# Fitting a nanobody to a Rhodobacterales N-acetyltransferase

A glutamate stands on a helix of our target, an N-acetyltransferase from Rhodobacterales. Its side chain carries a negative charge and can accept hydrogen bonds. Around it lie small and aromatic residues, a second helix and a loop.

The target sequence is: MPTEDQLFAAVDASWPAHRTQELGGWTLREGRGGGQRVSAASGEGDIAQAEAAMEAMGQDKLFMIRGDQSDLDQELAARGYVIKDPVDLLVGSARDIAQGYDPKKQAIFTGLPMAILTEIWAAGGIGPERINVMERASCAKSYVLGRLNARAAAAAFVGNHDGVTMAHAVEVLAPVRRNGMAESMMRAAAGWGVENGAEVFAVLATQANTGAQSLYRKMGMETATQYHYRINTP

The starting binder, a nanobody (VHH), is: QVQLQESGGGLVQPGGSLRLSCAASGFSFSIHSMSWVRQAPGEGREWVSSIKAFSGKKYYADSVKGRFTIARDNVKNTLYLLMDSLKSDDTAVYYCARQRGEGDYDSWGQGTQVTVSS

Computed backbone of the complex, before any changes:
Amino acid sequence: MPTEDQLFAAVDASWPAHRTQELGGWTLREGRGGGQRVSAASGEGDIAQAEAAMEAMGQDKLFMIRGDQSDLDQELAARGYVIKDPVDLLVGSARDIAQGYDPKKQAIFTGLPMAILTEIWAAGGIGPERINVMERASCAKSYVLGRLNARAAAAAFVGNHDGVTMAHAVEVLAPVRRNGMAESMMRAAAGWGVENGAEVFAVLATQANTGAQSLYRKMGMETATQYHYRINTP
Amino acid sequence: QVQLQESGGGLVQPGGSLRLSCAASGFSFSIHSMSWVRQAPGEGREWVSSIKAFSGKKYYADSVKGRFTIARDNVKNTLYLLMDSLKSDDTAVYYCARQRGEGDYDSWGQGTQVTVSS
């Protein structure tokens, strides 16, 4: 089982910030509009120092609270930061998950950023800034196109770092949801991971996303760790 | 029970072509990387070609590059080897094998004889 540090290293490798800076115990992330995961500060140190650095980047004051950081979490709460988007990191055996892949719900792996993938992501609210995150990843990686009845139906991004394969940006077009397309794509992503030397398949799901949570647990995945954000902005 | 059954071998003249097939049953074919391995009379087994299950990447021994093409059909659970520009050195029994890791095979077919002779 990977350590928490190994899991978060895989997150950072497969879904990277534009730039990172180490400052006073903090890892600061320049996200360029790619979302909270690529913009949040992690680590621990002088809160005012992190705030000043994030302000200088033109970004919201946003912290990722991992593991046992209760003192930091309470201090941020006392400063008016509110909790946002609690997330589970779920893991499972890549080989076991791959066994359930249904090739009638085809997953196609490509290194080319096909226009149809961009269209599917846009339909789900995933815009160019988050696609830029995928392009920045330097680990072994692939775009994934899901097809149902020979028609494009879904998109995802997959990366592998040190034996942990992660899937990101899973999007299924609304008319074809509840047809098992997401499950098939994730099982194929795990199999792609095995081909790249992974023993572990991992995903991130907000606790509020009960559909994704239910799907991943059905696939035999379990929560390995959790995090939430603390944000101080109106 | 894993079963692999090769077919399509035969006698062919130099420069000729053959298509080998391998019917797979008893396991989830679509999730396994597959290989062709051949054995000439009095020789050890020689890896010929492999195809990955998910990425679809194809690999060939130097001795067959540009002449052989590996393919798979995950709906029909069938592995193929298209052999063109055959030479006498290609004479061998050709085996379909299920790959567990690089160079590591856990299931084999019975083999099909390919004979290239004028």

Numbering runs sequentially along each chain and follows no antibody scheme, and the target's glutamate is E195. Structures and outcomes here are computed, with a prediction deciding each comparison in place of an assay.

The starting nanobody cannot be placed on the target with confidence. Each step mutates the best design so far, usually in the binding loops CDR1 or CDR2, and is judged against it.

## The CDR1 and CDR2 loops

Step 1 makes I31V in CDR1. Because the starting placement is uncertain, we cannot say what the isoleucine touches. Predicted binding rises with this mutation, and it is carried forward.

V31 lightly brushes target A98, Q99 and Y101. Valine keeps the branched, nonpolar character of isoleucine with one carbon fewer, so it may let CDR1 settle where space is limited.

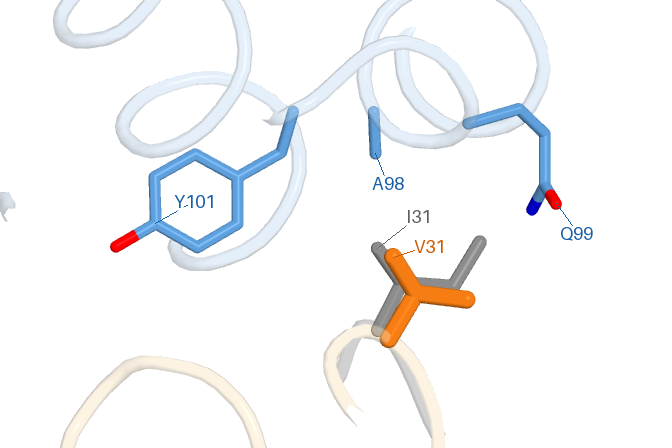
Binder mutation I31V is shown with the old side chain in gray, the new one in orange, and target A98, Q99 and Y101 in blue. Throughout, dashed lines are the polar contacts of just the one model drawn; the text goes by what most predictions agree on, which may be fewer bonds.

Step 2 combines S33R in CDR1 with S55A in CDR2. S33 only grazes target E195, whereas S55 hydrogen-bonds to it through both backbone and side chain. For this variant, the predicted strength of binding shrinks sharply, and both serines stay.

No reliable placement emerges. Alanine lacks the hydroxyl that bonds to the glutamate, and arginine may be too bulky despite its complementary charge. Either could be responsible.

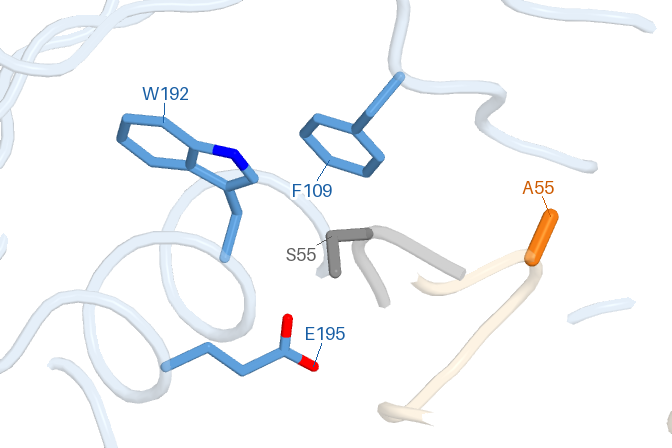
S55A is shown near target F109, W192 and E195, with the variant laid onto the earlier design's pose.

Step 3 pairs V31I with A53G. V31 lies lightly against target A98, Q99 and Y101, and the backbone of A53 hydrogen-bonds to target E195. Judged against the best design so far, the variant's modelled hold is much looser, so it is set aside.

The complex is uncertain again. Restoring isoleucine undoes step 1, while glycine may make CDR2 too flexible to present its backbone to the glutamate.

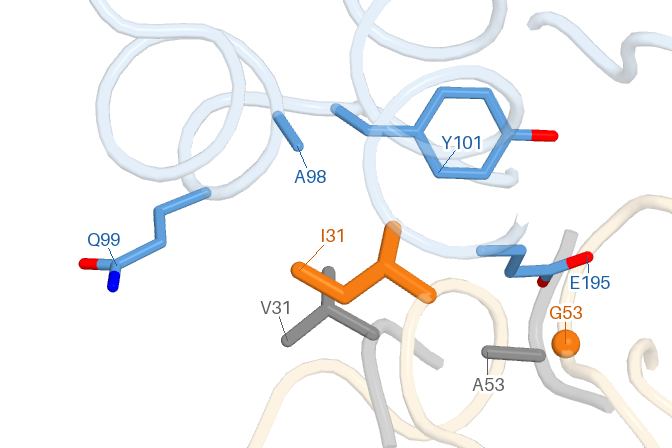
V31I and A53G appear with target A98, Q99, Y101 and E195.

Step 4 makes S30A and S33A, both in CDR1. S30 rests against target P103, and S33 has only a glancing contact with target E195. When the binder takes on both, the expected result is better binding, and the pair is kept.

A30 now lies against target Y101 as well as P103, while A33 has no consistent partner. A methyl group plausibly suits those rings better than a hydroxyl does, although this step alone cannot divide the credit.

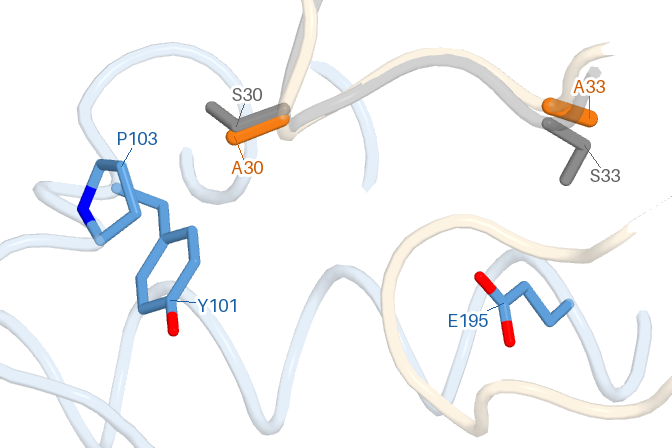
S30A and S33A are drawn with target Y101, P103 and E195.

## Around target E195 and Y101

Step 5 makes K52N in CDR2, where the lysine lies against target E195. The model suggests that this leaves affinity far lower than before, so K52 remains.

The variant has no dependable docking position. Asparagine is shorter and neutral, so it probably gives up both the lysine's reach and its favorable charge beside the glutamate.

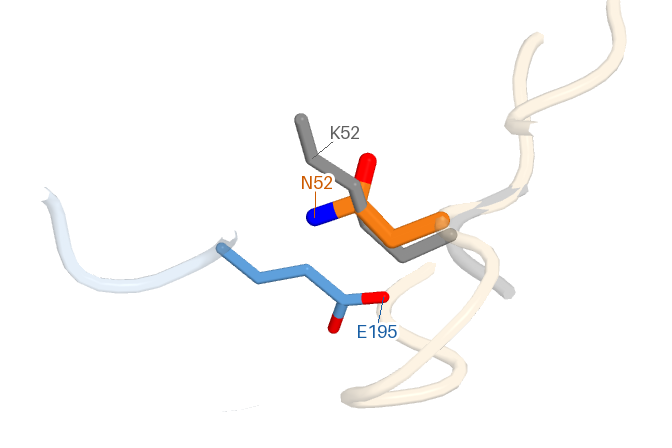
K52N is shown beside target E195, with the variant superimposed on the earlier design's pose.

Step 6 makes V31R. In the current design, the valine sits against target Y101. After this mutation the predicted interface is much less stable, and valine is retained.

No trustworthy contacts can be read for the arginine. A long, charged side chain may fit poorly where even isoleucine fares worse than valine.

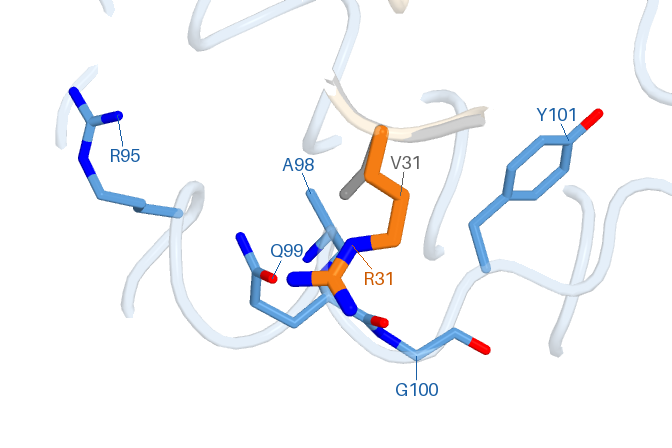
V31R, overlaid on the earlier design's pose, is shown with target R95, A98, Q99, G100 and Y101.

Step 7 combines F54M and S55M. F54 nestles among target A98, Y101, A188, G191, W192 and E195. Its backbone hydrogen-bonds to that glutamate, as do the backbone and hydroxyl of S55. Computed binding drops steeply with the two methionines, and neither is adopted.

The binder's position becomes unclear. The target's small alanines and glycine seem to leave room for a flat ring, which flexible methionine may fill poorly. The hydroxyl at binder position 55 disappears too, so the causes cannot be separated.

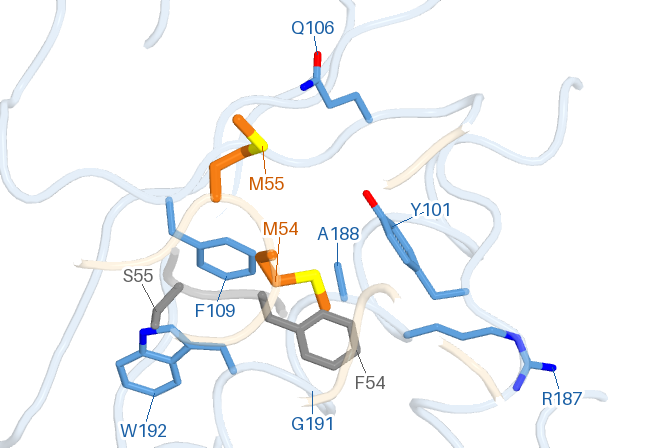
F54M and S55M appear among target residues including Y101, F109, A188, G191 and W192.

Step 8 makes A30S and A53V. A30 touches target Y101 and P103, and A53 offers its backbone to target E195. The predicted strength of binding shrinks greatly for this variant, so both alanines stay.

No convincing arrangement is found. Serine returns a polar group to a largely nonpolar contact, and branched valine may crowd or distort the CDR2 turn.

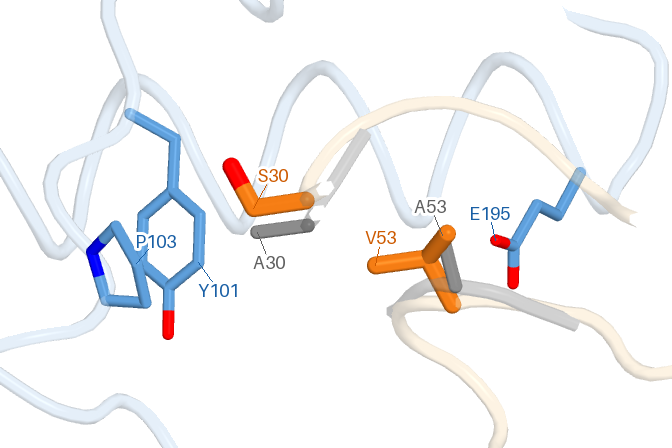
A30S and A53V are shown with target Y101, P103 and E195.

## The rim and center of the site

Step 9 introduces S28R in CDR1 and E102P in CDR3. Neither original residue keeps up a contact with the target. Compared with the best design so far, the variant's predicted hold is firmer, and both mutations are carried forward.

R28 hydrogen-bonds to the backbone of target Q99 and Y101, while binder P102 still has no regular partner. Elsewhere, binder framework residues N74 and V75 come to rest against target P103 and K104, respectively, and binder F54 loses touch with target W192.

Arginine's length and hydrogen-bond donors suit exposed backbone carbonyls, which offers a likely explanation. However, proline could help indirectly by stiffening CDR3 or removing a negative charge, so neither mutation earns sole credit.

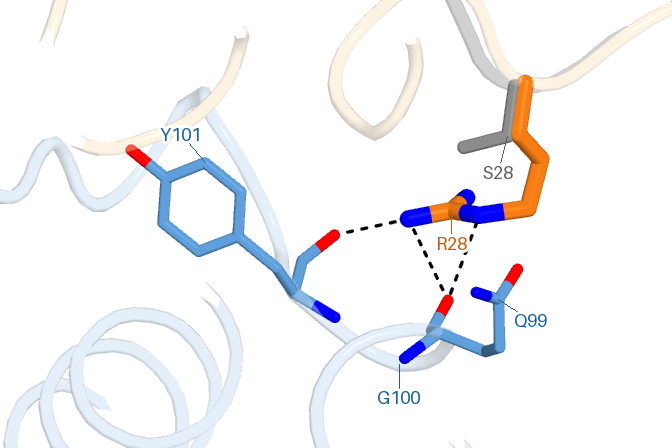
S28R is drawn beside target Q99, G100 and Y101.

Step 10 makes A53Y and S55R, replacing two residues that hydrogen-bond to target E195. Were the binder to take these on, the expected result would be a large loss of binding, so they are left out.

The variant cannot be positioned reliably. Both new side chains are much larger and may keep the CDR2 backbone away from the glutamate. As in step 2, adding a positive charge near an acidic residue does not guarantee a gain.

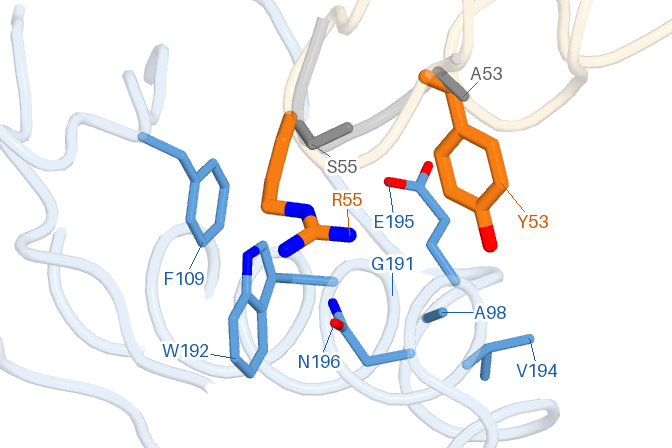
A53Y and S55R, placed on the earlier design's pose, are shown with target residues including F109, W192, V194 and E195.

Step 11 makes V31W, at a point when the valine leans on target Q99. The model suggests that affinity ends up far lower than before, and V31 stays.

The predicted complex is too uncertain to interpret. Isoleucine, arginine and tryptophan differ in chemistry, but all are larger than valine and all fare worse, which points to a size limit.

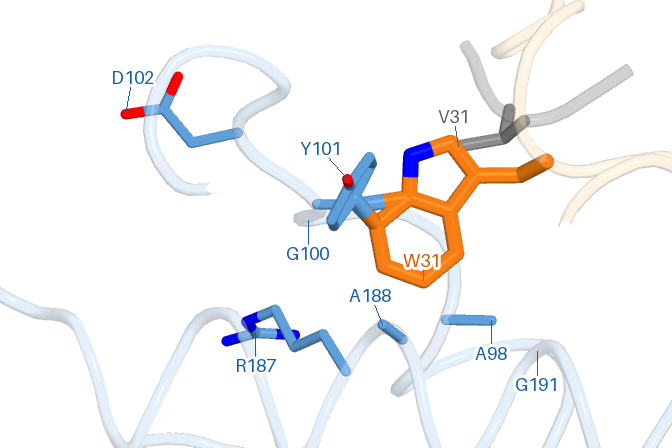
V31W appears with target residues including A98, Y101, R187, A188 and G191.

Step 12 combines R28F with F54L. R28 bonds to the target backbone at Q99 and Y101. F54 contacts target A98, Y101, A188, G191 and E195, with a backbone hydrogen bond to the last. The modelled interface is much less stable afterwards, and the pair is discarded.

No clear binding geometry remains. Phenylalanine cannot make the arginine's side-chain hydrogen bonds, and leucine lacks the ring at position 54. Both losses may matter.

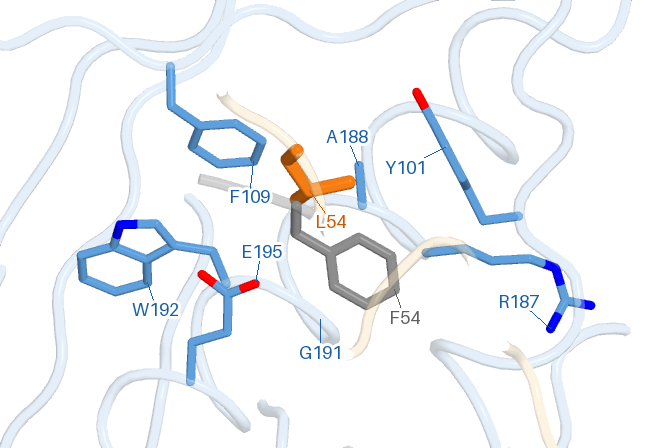
F54L is shown among target Y101, F109, R187, A188, G191, W192 and E195.

## The target's helices and adjoining loop

Step 13 makes F54Y, adding a hydroxyl to the ring that sits among target A98, Y101, A188, G191 and E195. Predicted binding drops sharply, so phenylalanine is kept.

Y54 preserves those contacts and the backbone bond to target E195, and it even adds a hydrogen bond to the backbone of target A98. The contacts therefore do not explain the loss. One possibility is that stripping water from the hydroxyl and fitting it in costs more than the new bond repays.

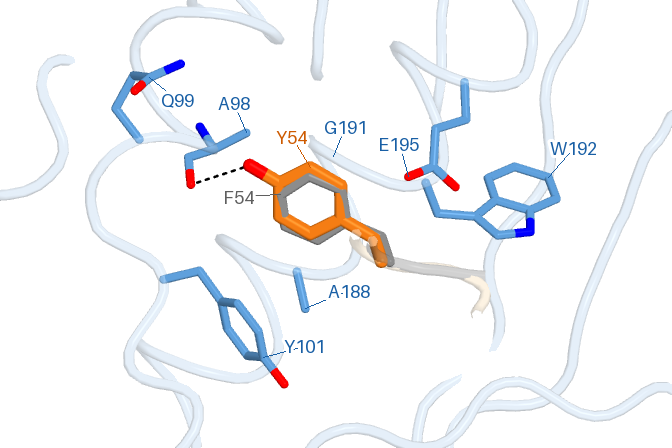
F54Y is drawn with target A98, Q99, Y101, A188, G191, W192 and E195.

Step 14 makes F54L alone, replacing the same ring between the target's helices. For this variant, the computed strength of binding shrinks greatly, and F54 again stays.

The binder has no well-defined placement, even with R28 present. This mutation is thus enough to cause a loss like that in step 12. Hydrophobicity alone appears insufficient here, and the ring's flat shape probably matters.

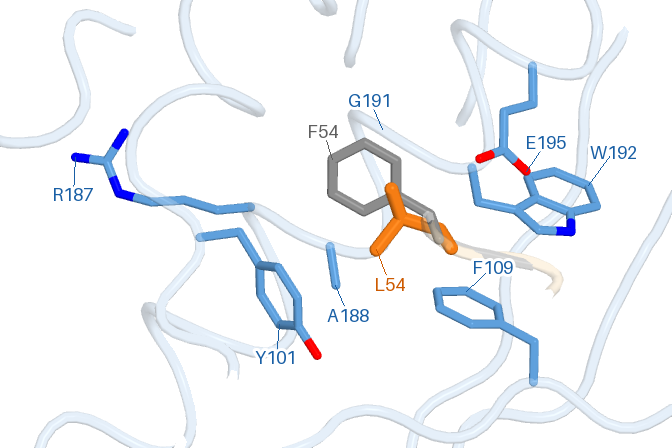
The single mutation F54L appears with target residues including Y101, A188, G191 and E195.

Step 15 pairs F54W with S55Y. F54 lies between the target's helices, and both original residues hydrogen-bond to target E195. Against the best design so far, the variant's predicted hold is far looser, and neither mutation is retained.

Its position on the target is unresolved. Tryptophan may be too broad for the space, and tyrosine carries its hydroxyl much farther from the backbone than serine does, perhaps beyond the glutamate.

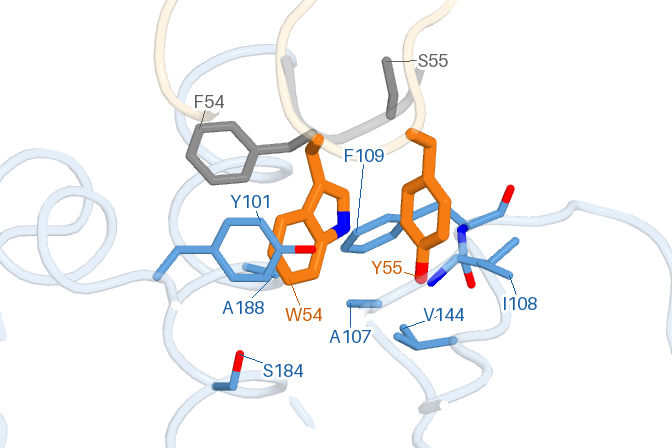
F54W and S55Y, laid onto the earlier design's pose, are shown with target residues including Y101, F109, S184 and A188.

Step 16 makes A30S alone, where the alanine rests on target P103. Were the binder to adopt it, the predicted result would be a large loss of binding, so A30 remains.

S30 still touches target P103, so the contacts offer no explanation. A hydroxyl may simply be unwelcome against the nonpolar proline ring. The result suggests that position 30 contributes to the changes in steps 4 and 8.

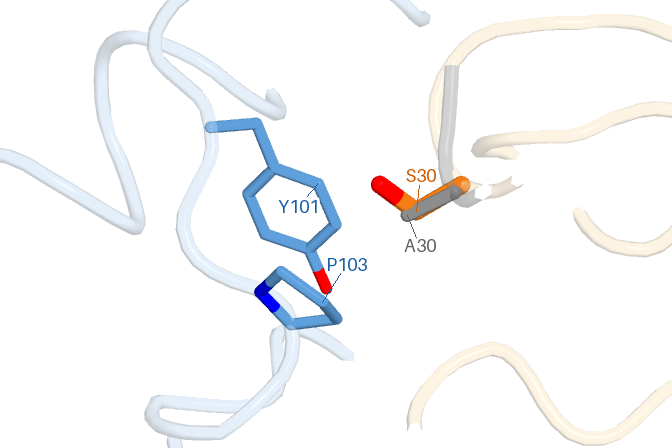
A30S is shown next to target Y101 and P103.

## The whole interface

The best design overall comes from step 9 and carries S28R, S30A, I31V, S33A and E102P. Its predicted binding is far better than that of the starting nanobody, though confidence in the modelled interface is only moderate.

Its sequence is: QVQLQESGGGLVQPGGSLRLSCAASGFRFAVHAMSWVRQAPGEGREWVSSIKAFSGKKYYADSVKGRFTIARDNVKNTLYLLMDSLKSDDTAVYYCARQRGPGDYDSWGQGTQVTVSS

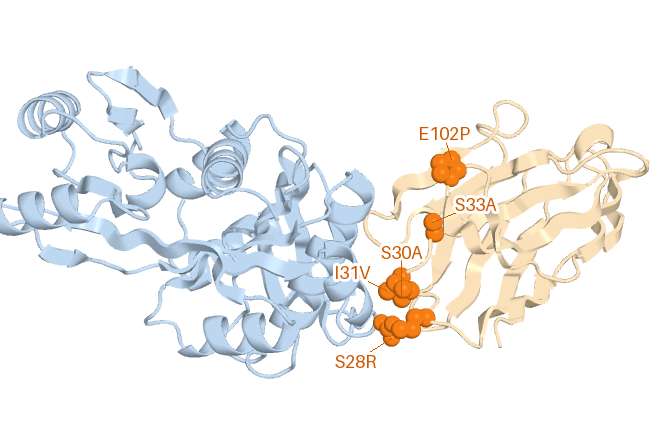
The final complex is shown with the target in pale blue, the binder in pale orange, and side chains that differ from the start as orange spheres.

The predictions favor a binder whose CDR2 gathers around target E195. K52 lays a long, positive side chain against it, the backbone of positions 53 to 55 hydrogen-bonds to it, and S55 adds a short hydroxyl. Alanine and serine are the supported choices at 53 and 55, although their replacements are tested only in pairs. Position 54 calls for phenylalanine between the target's helices, where neither leucine nor tyrosine substitutes.

In CDR1, the predictions favor small nonpolar side chains, with alanine at 30 against target P103 and valine at 31 near target Q99. Arginine at 28, introduced together with proline at 102, reaches the target's backbone, and framework N74 and V75 extend the contact along the target's loop. The changes to avoid are extra bulk at 31, a hydroxyl at 30 or 54, a short neutral replacement for K52, and probably large side chains at 53 and 55.